Engineer: The target is the mitochondrial APOPT family protein CG14806 from Brachycera: MLLIRNGTFRSRNMLRLYSHKEMQKTQSYNEKPNPELIKQDYIGPPDKDSNLRPYVRCIPDNETALAKMLRNKRVEVEAWNQDFWAKHNKRFYDEKEDFIKIHHQAGSTDISADEMSVFYKHFLDKNRKIHALYNLSWYIKNFELLILAFRVALQKLLKRRKL

The starting minibinder is: NKEIKEILEEVAKQLEETLDQQEDQFDIQKEYEEYAKKGNKDDKKEEEFFFFFPYNFMSITKIILEILLRIARKL

The two are predicted to dock like this:
Amino acid sequence: MLLIRNGTFRSRNMLRLYSHKEMQKTQSYNEKPNPELIKQDYIGPPDKDSNLRPYVRCIPDNETALAKMLRNKRVEVEAWNQDFWAKHNKRFYDEKEDFIKIHHQAGSTDISADEMSVFYKHFLDKNRKIHALYNLSWYIKNFELLILAFRVALQKLLKRRKL
Amino acid sequence: NKEIKEILEEVAKQLEETLDQQEDQFDIQKEYEEYAKKGNKDDKKEEEFFFFFPYNFMSITKIILEILLRIARKL
């Protein structure tokens, strides 16, 4: 258990810092920019419903058909992910709150870990198929994005060499 | 060499966006980690937790990204 959290957390922080210094083109925003006016992609604060940070994708001048496919696919996957987590998070927290209210003891909102484990197990069992289908969809969609990103990068280099 | 480096960097950027989006969705995972710590006697619970969150994909993605960035630095 600690092994999983420690490895993931450490690697995430290092990769994010490295990328920001060398390849970062995405800027943060507090107010959503006009997509037609921006020259680079922007990322916003976490959405209160999904906890996902929304992107605003710029539309570059002289965009190839392939680059447009990648941009459209990114927007599509982001919308799908936002919709899934917004709905799933709401259901999770609503059910958790209801469970706590039903099992509330004598004026306290605190509930024991053993009592809470019943809720978590029930929620996992009830949503097992949905979680598996989400994971599969996530893998497939992100593999498609990776292939498109590679194809766009290759196209860009081949056009530069021939000019 | 410089051309390969540029391709690797663009692919790495896509992987980083994937990881960032995965990290954003982990609020529920924090709750499940607490569940796993507090007295479940069944190994099945850890497998269900692992399966529910895309941990394998996240770990694989992180490893691939680190390999790509190391190769890009050498070029």

Analyst: All structures and binding changes here are computed predictions for each variant, not measurements.

Engineer: The first step is Y35->R with K38->G, in the binder's first helix. What happens?

Analyst: The pair is predicted to be harmless. Arginine keeps the tyrosine's contact with target Y120 but loses S117, while glycine only grazes target A113, where the lysine rested. The binder resettles, and new contacts elsewhere may compensate.

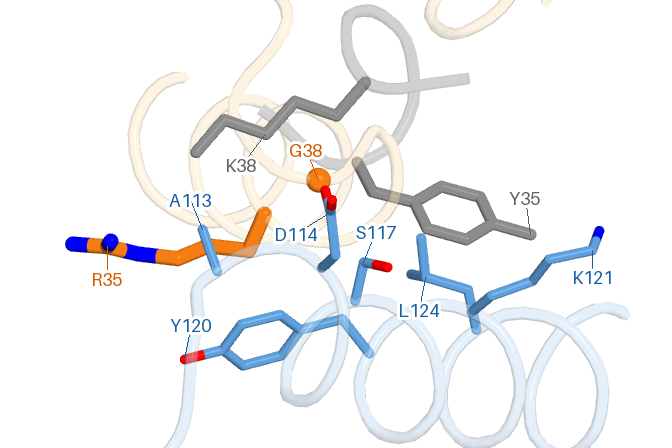
Y35->R and K38->G near target A113, S117 and Y120, with old side chains gray, new ones orange and target residues blue. Only one of the repeated predictions is pictured each time, with dashes for its possible hydrogen bonds; the text goes by what most predictions agree on, which may be fewer bonds.

Engineer: What about I7->V in the first helix, with M58->L and E66->R in the second?

Analyst: Affinity is expected to stay about level. The shorter valine still meets target F150 and A153, though not L154. Position 58 lets go of target T8, and position 66 has no lasting partner either way.

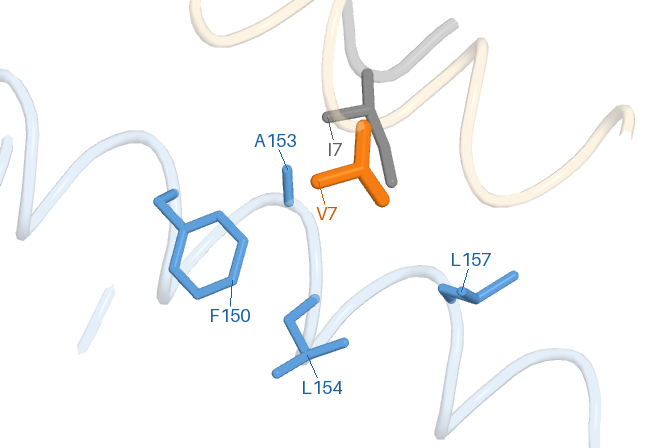
I7->V beside target F150, A153, L154 and L157.

Engineer: And E9->P with A36->V, both in the first helix?

Analyst: These are predicted to be neutral. Proline gives up contact with target M23 and can strain a helix, but it also removes a negative charge near target E22, so the effects may cancel. Valine only brushes target Y120 and L124.

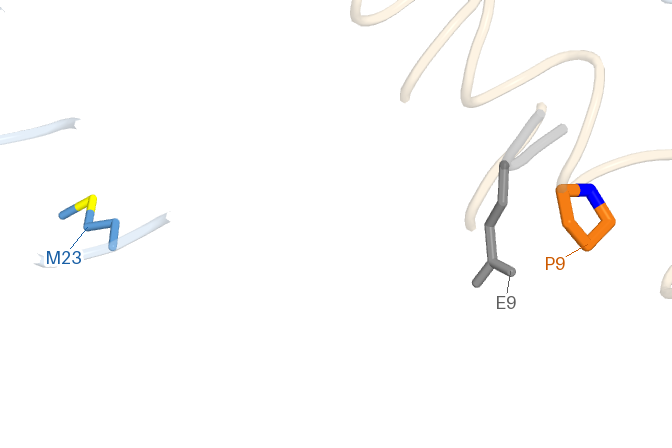
E9->P near target M23.

Engineer: Next come D20->S in the first helix and P54->A in the second.

Analyst: Predicted binding hardly moves. Position 20 trades a salt bridge with target R16 for a hydrogen bond to target R53. Alanine loses only the proline's faint contact with target N135 and Y139.

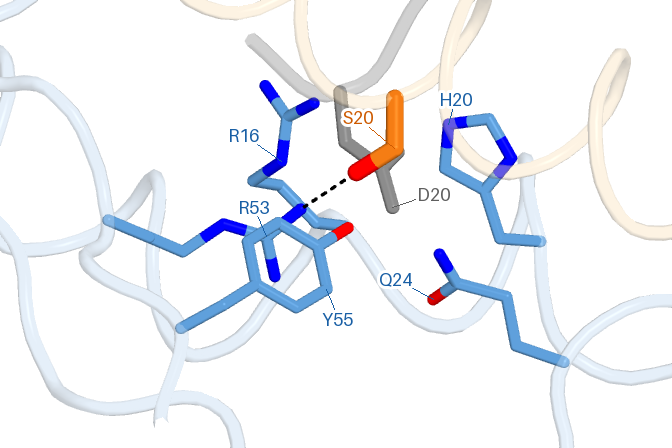
D20->S near target R16, R53 and Y55.

Engineer: How do E16->Q, Q21->F and K44->Q fare?

Analyst: Together they are predicted to weaken binding. In the first helix, position 16 loses its hydrogen bond to target S19. Phenylalanine keeps target W138 but leaves Y55 for L52 and N81, and its ring may fit poorly where a polar amide sat. Position 44, in the second helix, stays unengaged. No one replacement can be blamed.

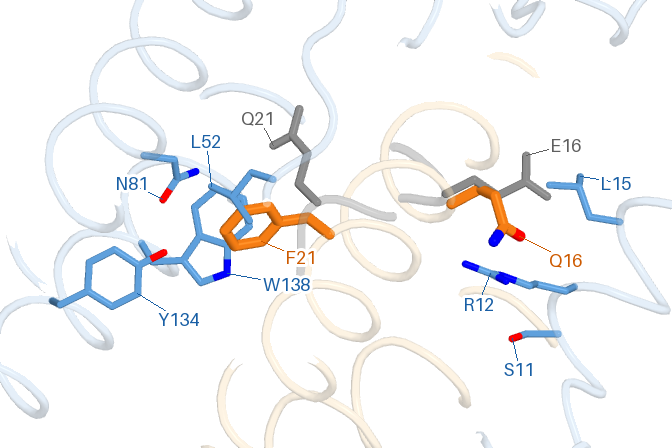
Q21->F and E16->Q, with target L15, L52, N81 and W138.

Engineer: What does D20->L do alone?

Analyst: It is expected to enhance affinity, and this design becomes the incumbent. The salt bridge with target R16 gives way to hydrophobic contact with target I43. As the binder shifts, its Q21 hydrogen-bonds to the backbone of target R53, and its Q22 to target N81. Serine also removed the charge, without a gain in its pairing, so leucine's nonpolar bulk or the new seating probably matters.

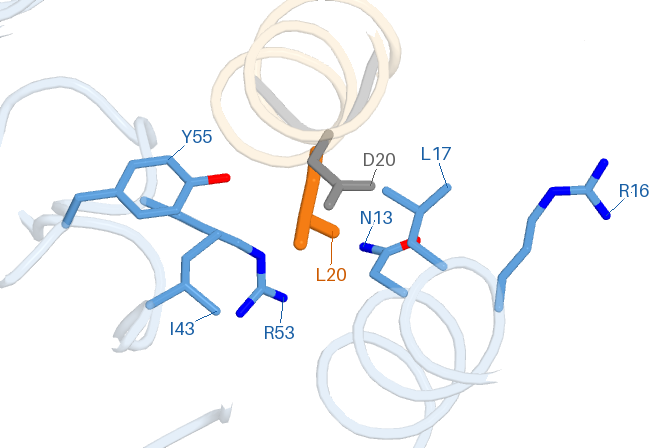
D20->L near target R16, I43 and R53.

Engineer: On that incumbent, what about E23->L, N40->S and F49->A?

Analyst: The combination is predicted to be harmful. Position 23, in the first helix, has no regular partner before or after. The binder's loop residue 40 releases target K121, and trimming the second helix's F49 removes a ring that lay against target R128. The new hydrogen bonds from binder Q21 and Q22 also vanish, so several losses could contribute.

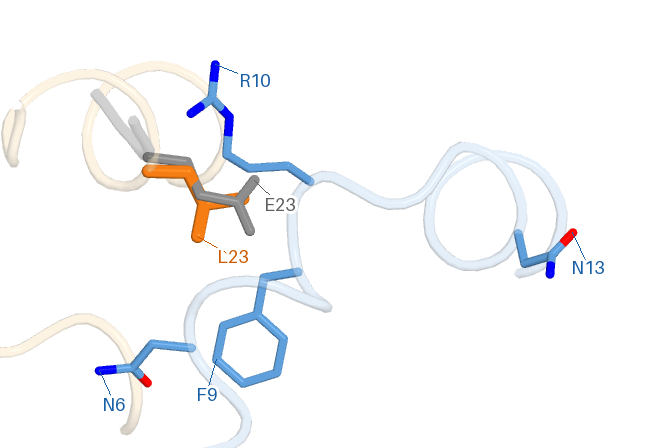
E23->L near target N6, F9, R10 and N13.

Engineer: And A36->L, late in the first helix?

Analyst: No real change in affinity is expected. Alanine touches target Y120 and K121, whereas leucine reaches L124. The binder moves, apparently exchanging contacts without a net benefit.

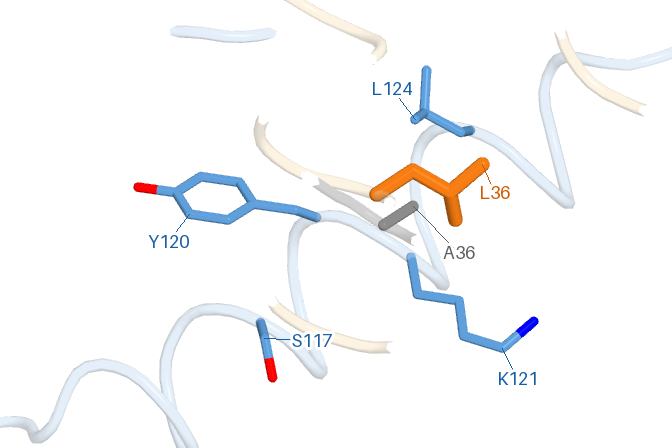
A36->L beside target Y120, K121 and L124.

Engineer: Suppose the replacements are T18->L and Q29->Y in the first helix, plus N40->Y in the loop.

Analyst: They are predicted to be harmless. Leucine stays against target W138 and N142 but cannot make threonine's hydrogen bond to N142. Position 29 keeps target W85, and Y40 keeps target K121 while adding a hydrogen bond to D125. The extra bulk seems to be accommodated without reward.

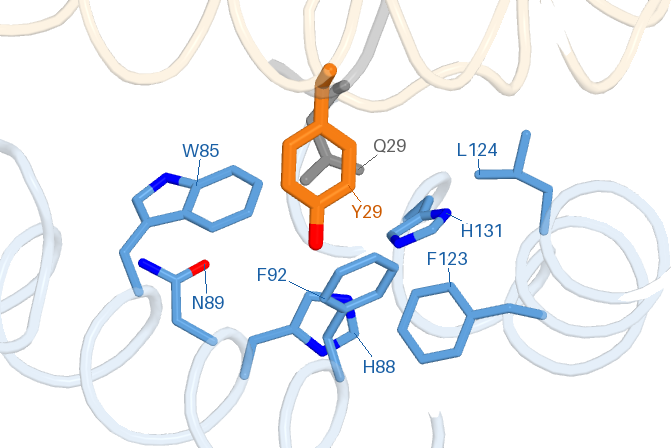
Q29->Y among target W85, H88, N89 and H131.

Engineer: What follows from Q25->V and Y35->L in the first helix, with F50->Y in the second?

Analyst: The trio is predicted to strengthen binding, giving a new incumbent. Glutamine 25 touched target N51 and W85 and hydrogen-bonded to N89. Valine instead nestles among target W85, Y134 and W138, aromatic surroundings that should suit a nonpolar side chain. Leucine adds target F92 to Y120, and Y50 sits more firmly against target L124 and R128. The credit cannot be divided among them.

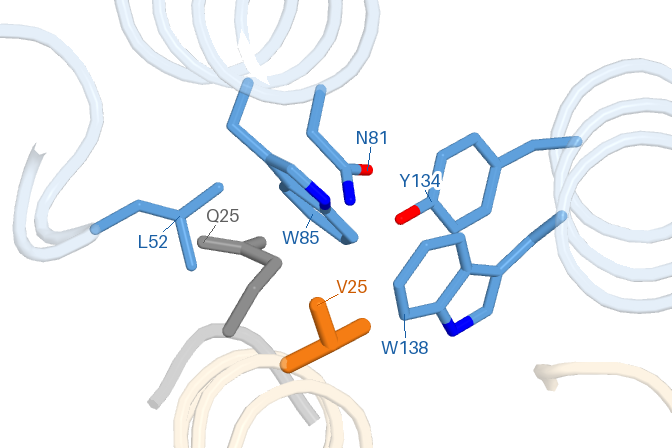
Q25->V among target W85, Y134 and W138, with the old binder overlaid on the new pose.

Engineer: Then I28->V in the first helix and E46->T in the second?

Analyst: This pair is predicted to be helpful and is carried into the incumbent. Valine keeps target N51 and W85 but yields L52, which binder V25 now touches. Threonine meets target L124, where glutamate had no partner, and binder D24 gains a hydrogen bond to the backbone of target R53. A closer fit is a plausible cause, though neither replacement is isolated.

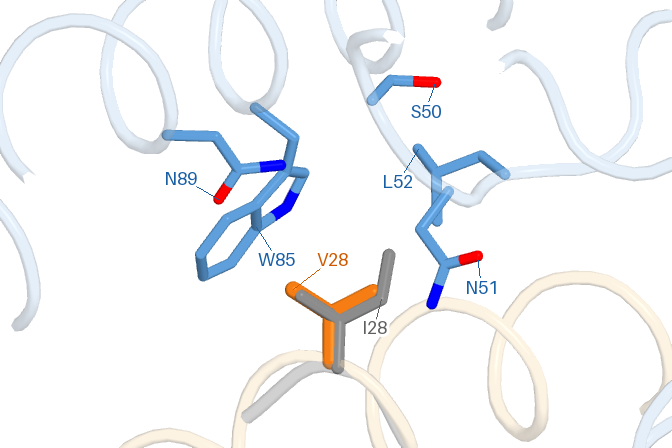
I28->V beside target N51, L52 and W85.

Engineer: How about Y32->I in the first helix and D43->Y in the loop?

Analyst: They are expected to reduce affinity. Tyrosine 32 lies among target W85, H88, F92 and L124 and hydrogen-bonds to H88 and N89. Isoleucine, shorter and without a hydroxyl, scarcely reaches them. That looks the likelier cause, since position 43 turns a like-charge approach to target D125 into a hydrogen bond and also meets K121 and L124.

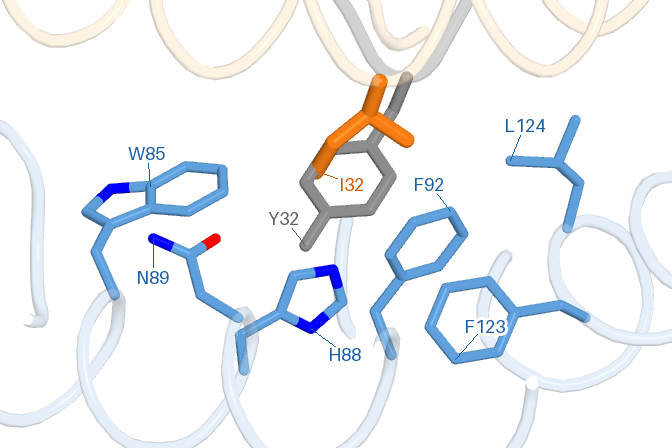
Y32->I among target W85, H88, N89, F92 and L124.

Engineer: What about the loop replacement N40->S by itself?

Analyst: It is predicted to be harmless, although serine loses most of the contact with target K121. This suggests that the earlier decline involving N40->S came from its companions, though the incumbent has since changed.

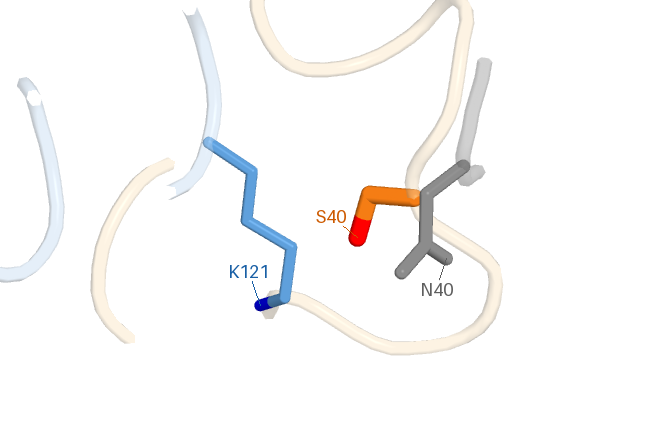
N40->S near target K121.

Engineer: Take E17->D and L35->Y in the first helix, with F57->Q in the second.

Analyst: These are predicted to weaken binding sharply. Glutamate 17 forms salt bridges with target R57 and R74. The shorter aspartate keeps only R57, hydrogen-bonds to target Y55 and sits near the like charge of target D41. Restoring Y35 loses target F92. Glutamine 57 keeps target Y139 but exchanges N142 for N135 and W138. The binder also shifts, and any of the three could be responsible.

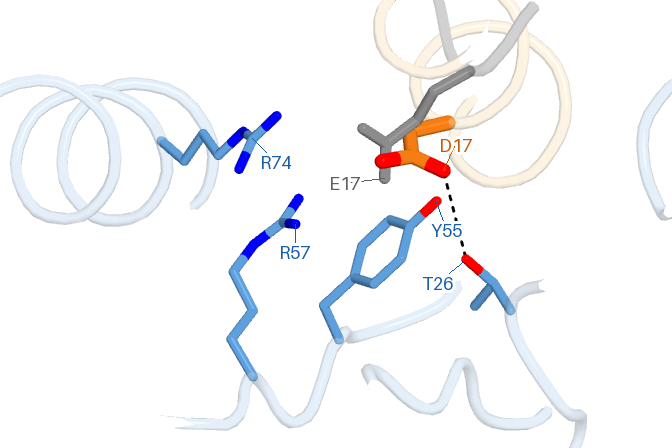
E17->D near target Y55, R57 and R74.

Engineer: And E34->D with G39->A, at the end of the first helix?

Analyst: Expected affinity is essentially unchanged. Neither acid at 34 engages the target. Alanine's methyl group firms up contact with target S117, while binder N40 slips off target K121.

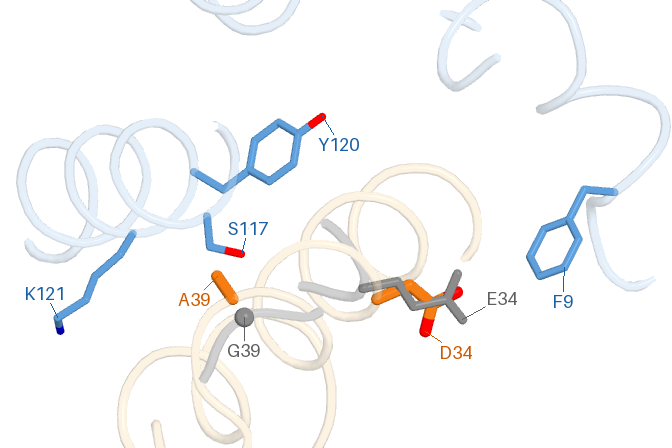
G39->A and E34->D, with target S117, Y120 and K121.

Engineer: What of E9->S and D24->N in the first helix, with F53->L in the second?

Analyst: The set is predicted to be very harmful. Asparagine keeps the hydrogen bond to the backbone of target R53 but, being neutral, loses the salt bridge. Position 9 has no partner either way, and leucine meets target N135 where phenylalanine skimmed Y139. The lost charge pair is the leading suspect, but binder Q29 also loses its hydrogen bond to target H131.

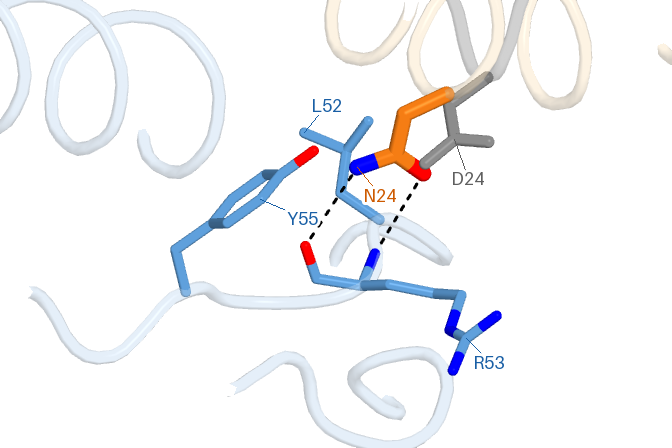
D24->N beside target L52, R53 and Y55.

Engineer: How do E10->A and V28->T in the first helix compare?

Analyst: They are predicted to leave binding much as it is. Alanine loosens the contact with target A153. Threonine, shaped like valine, keeps target W85 and adds a hydrogen bond to N51, so this site seems to accept a small polar group.

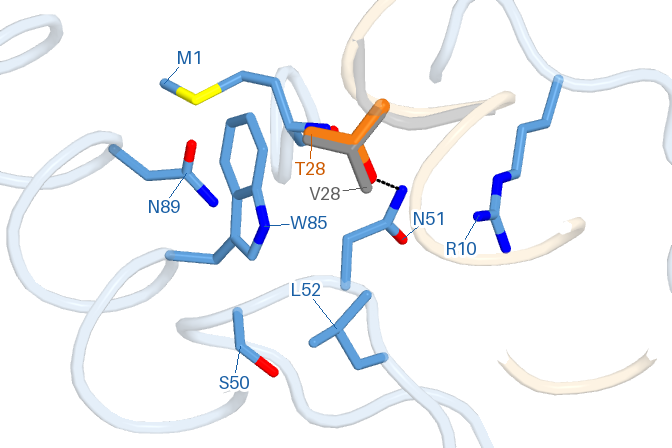
V28->T beside target N51, L52 and W85.

Engineer: And F53->M in the second helix?

Analyst: It is predicted to be neutral. Flexible methionine settles against target N135 and Y139, more contact than phenylalanine made, but binder F57 loses target N142, perhaps offsetting that.

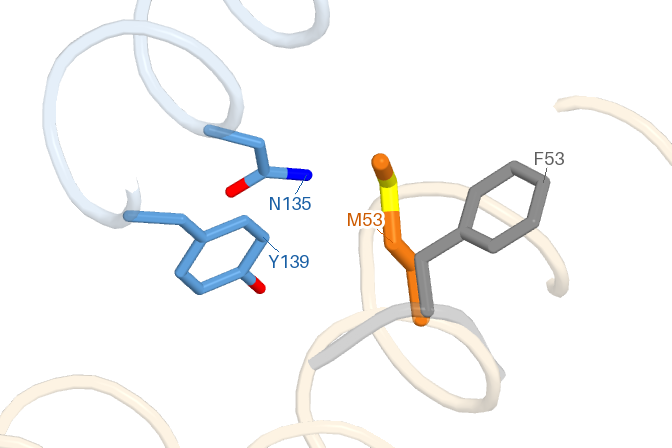
F53->M beside target N135 and Y139.

Engineer: Which design is best overall?

Analyst: The incumbent carrying D20->L, Q25->V, I28->V, Y35->L, E46->T and F50->Y. It has a confidently modelled interface and is predicted to bind far better than the start. Its sequence is: NKEIKEILEEVAKQLEETLLQQEDVFDVQKEYEELAKKGNKDDKKTEEFYFFFPYNFMSITKIILEILLRIARKL

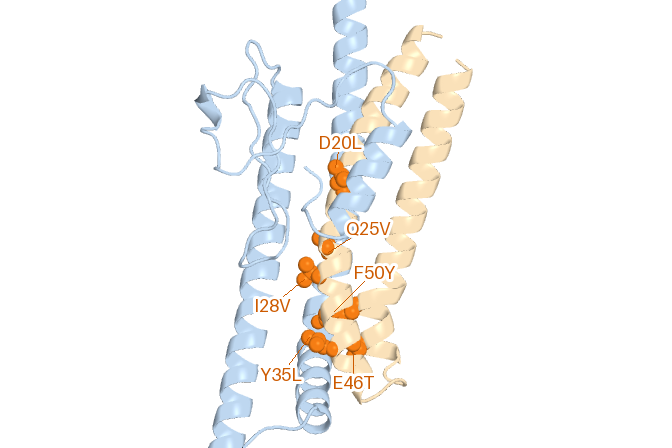
The final complex, with the target pale blue, the binder pale orange and the replaced side chains as orange spheres.

Engineer: What does this target want from a binder?

Analyst: The predictions favor a long first helix with nonpolar side chains facing the target's hydrophobic patches. Binder I7, V11 and L15 cover the patch around target L146 and F150. Compact residues at binder 25 and 28 fit beside target W85, tyrosine at 32 supplies both a ring and hydrogen bonds, and leucine at 35 meets target F92 and Y120. From the second helix, F49, Y50 and T46 cover the region around target L124 and R128, and F57 meets target Y139. Leucine is favored at 20, although it holds no lasting contact in the final model.

Acids appear to belong opposite the target's arginines: binder E17 with R57 and R74, and binder D24 with R53. Avoid shortening E17, neutralizing D24, putting a ring at 21 or removing those at 32, 49 and 57, bearing in mind that each predicted loss came from grouped replacements. Extra bulk at binder 36 or 40 brings no predicted gain.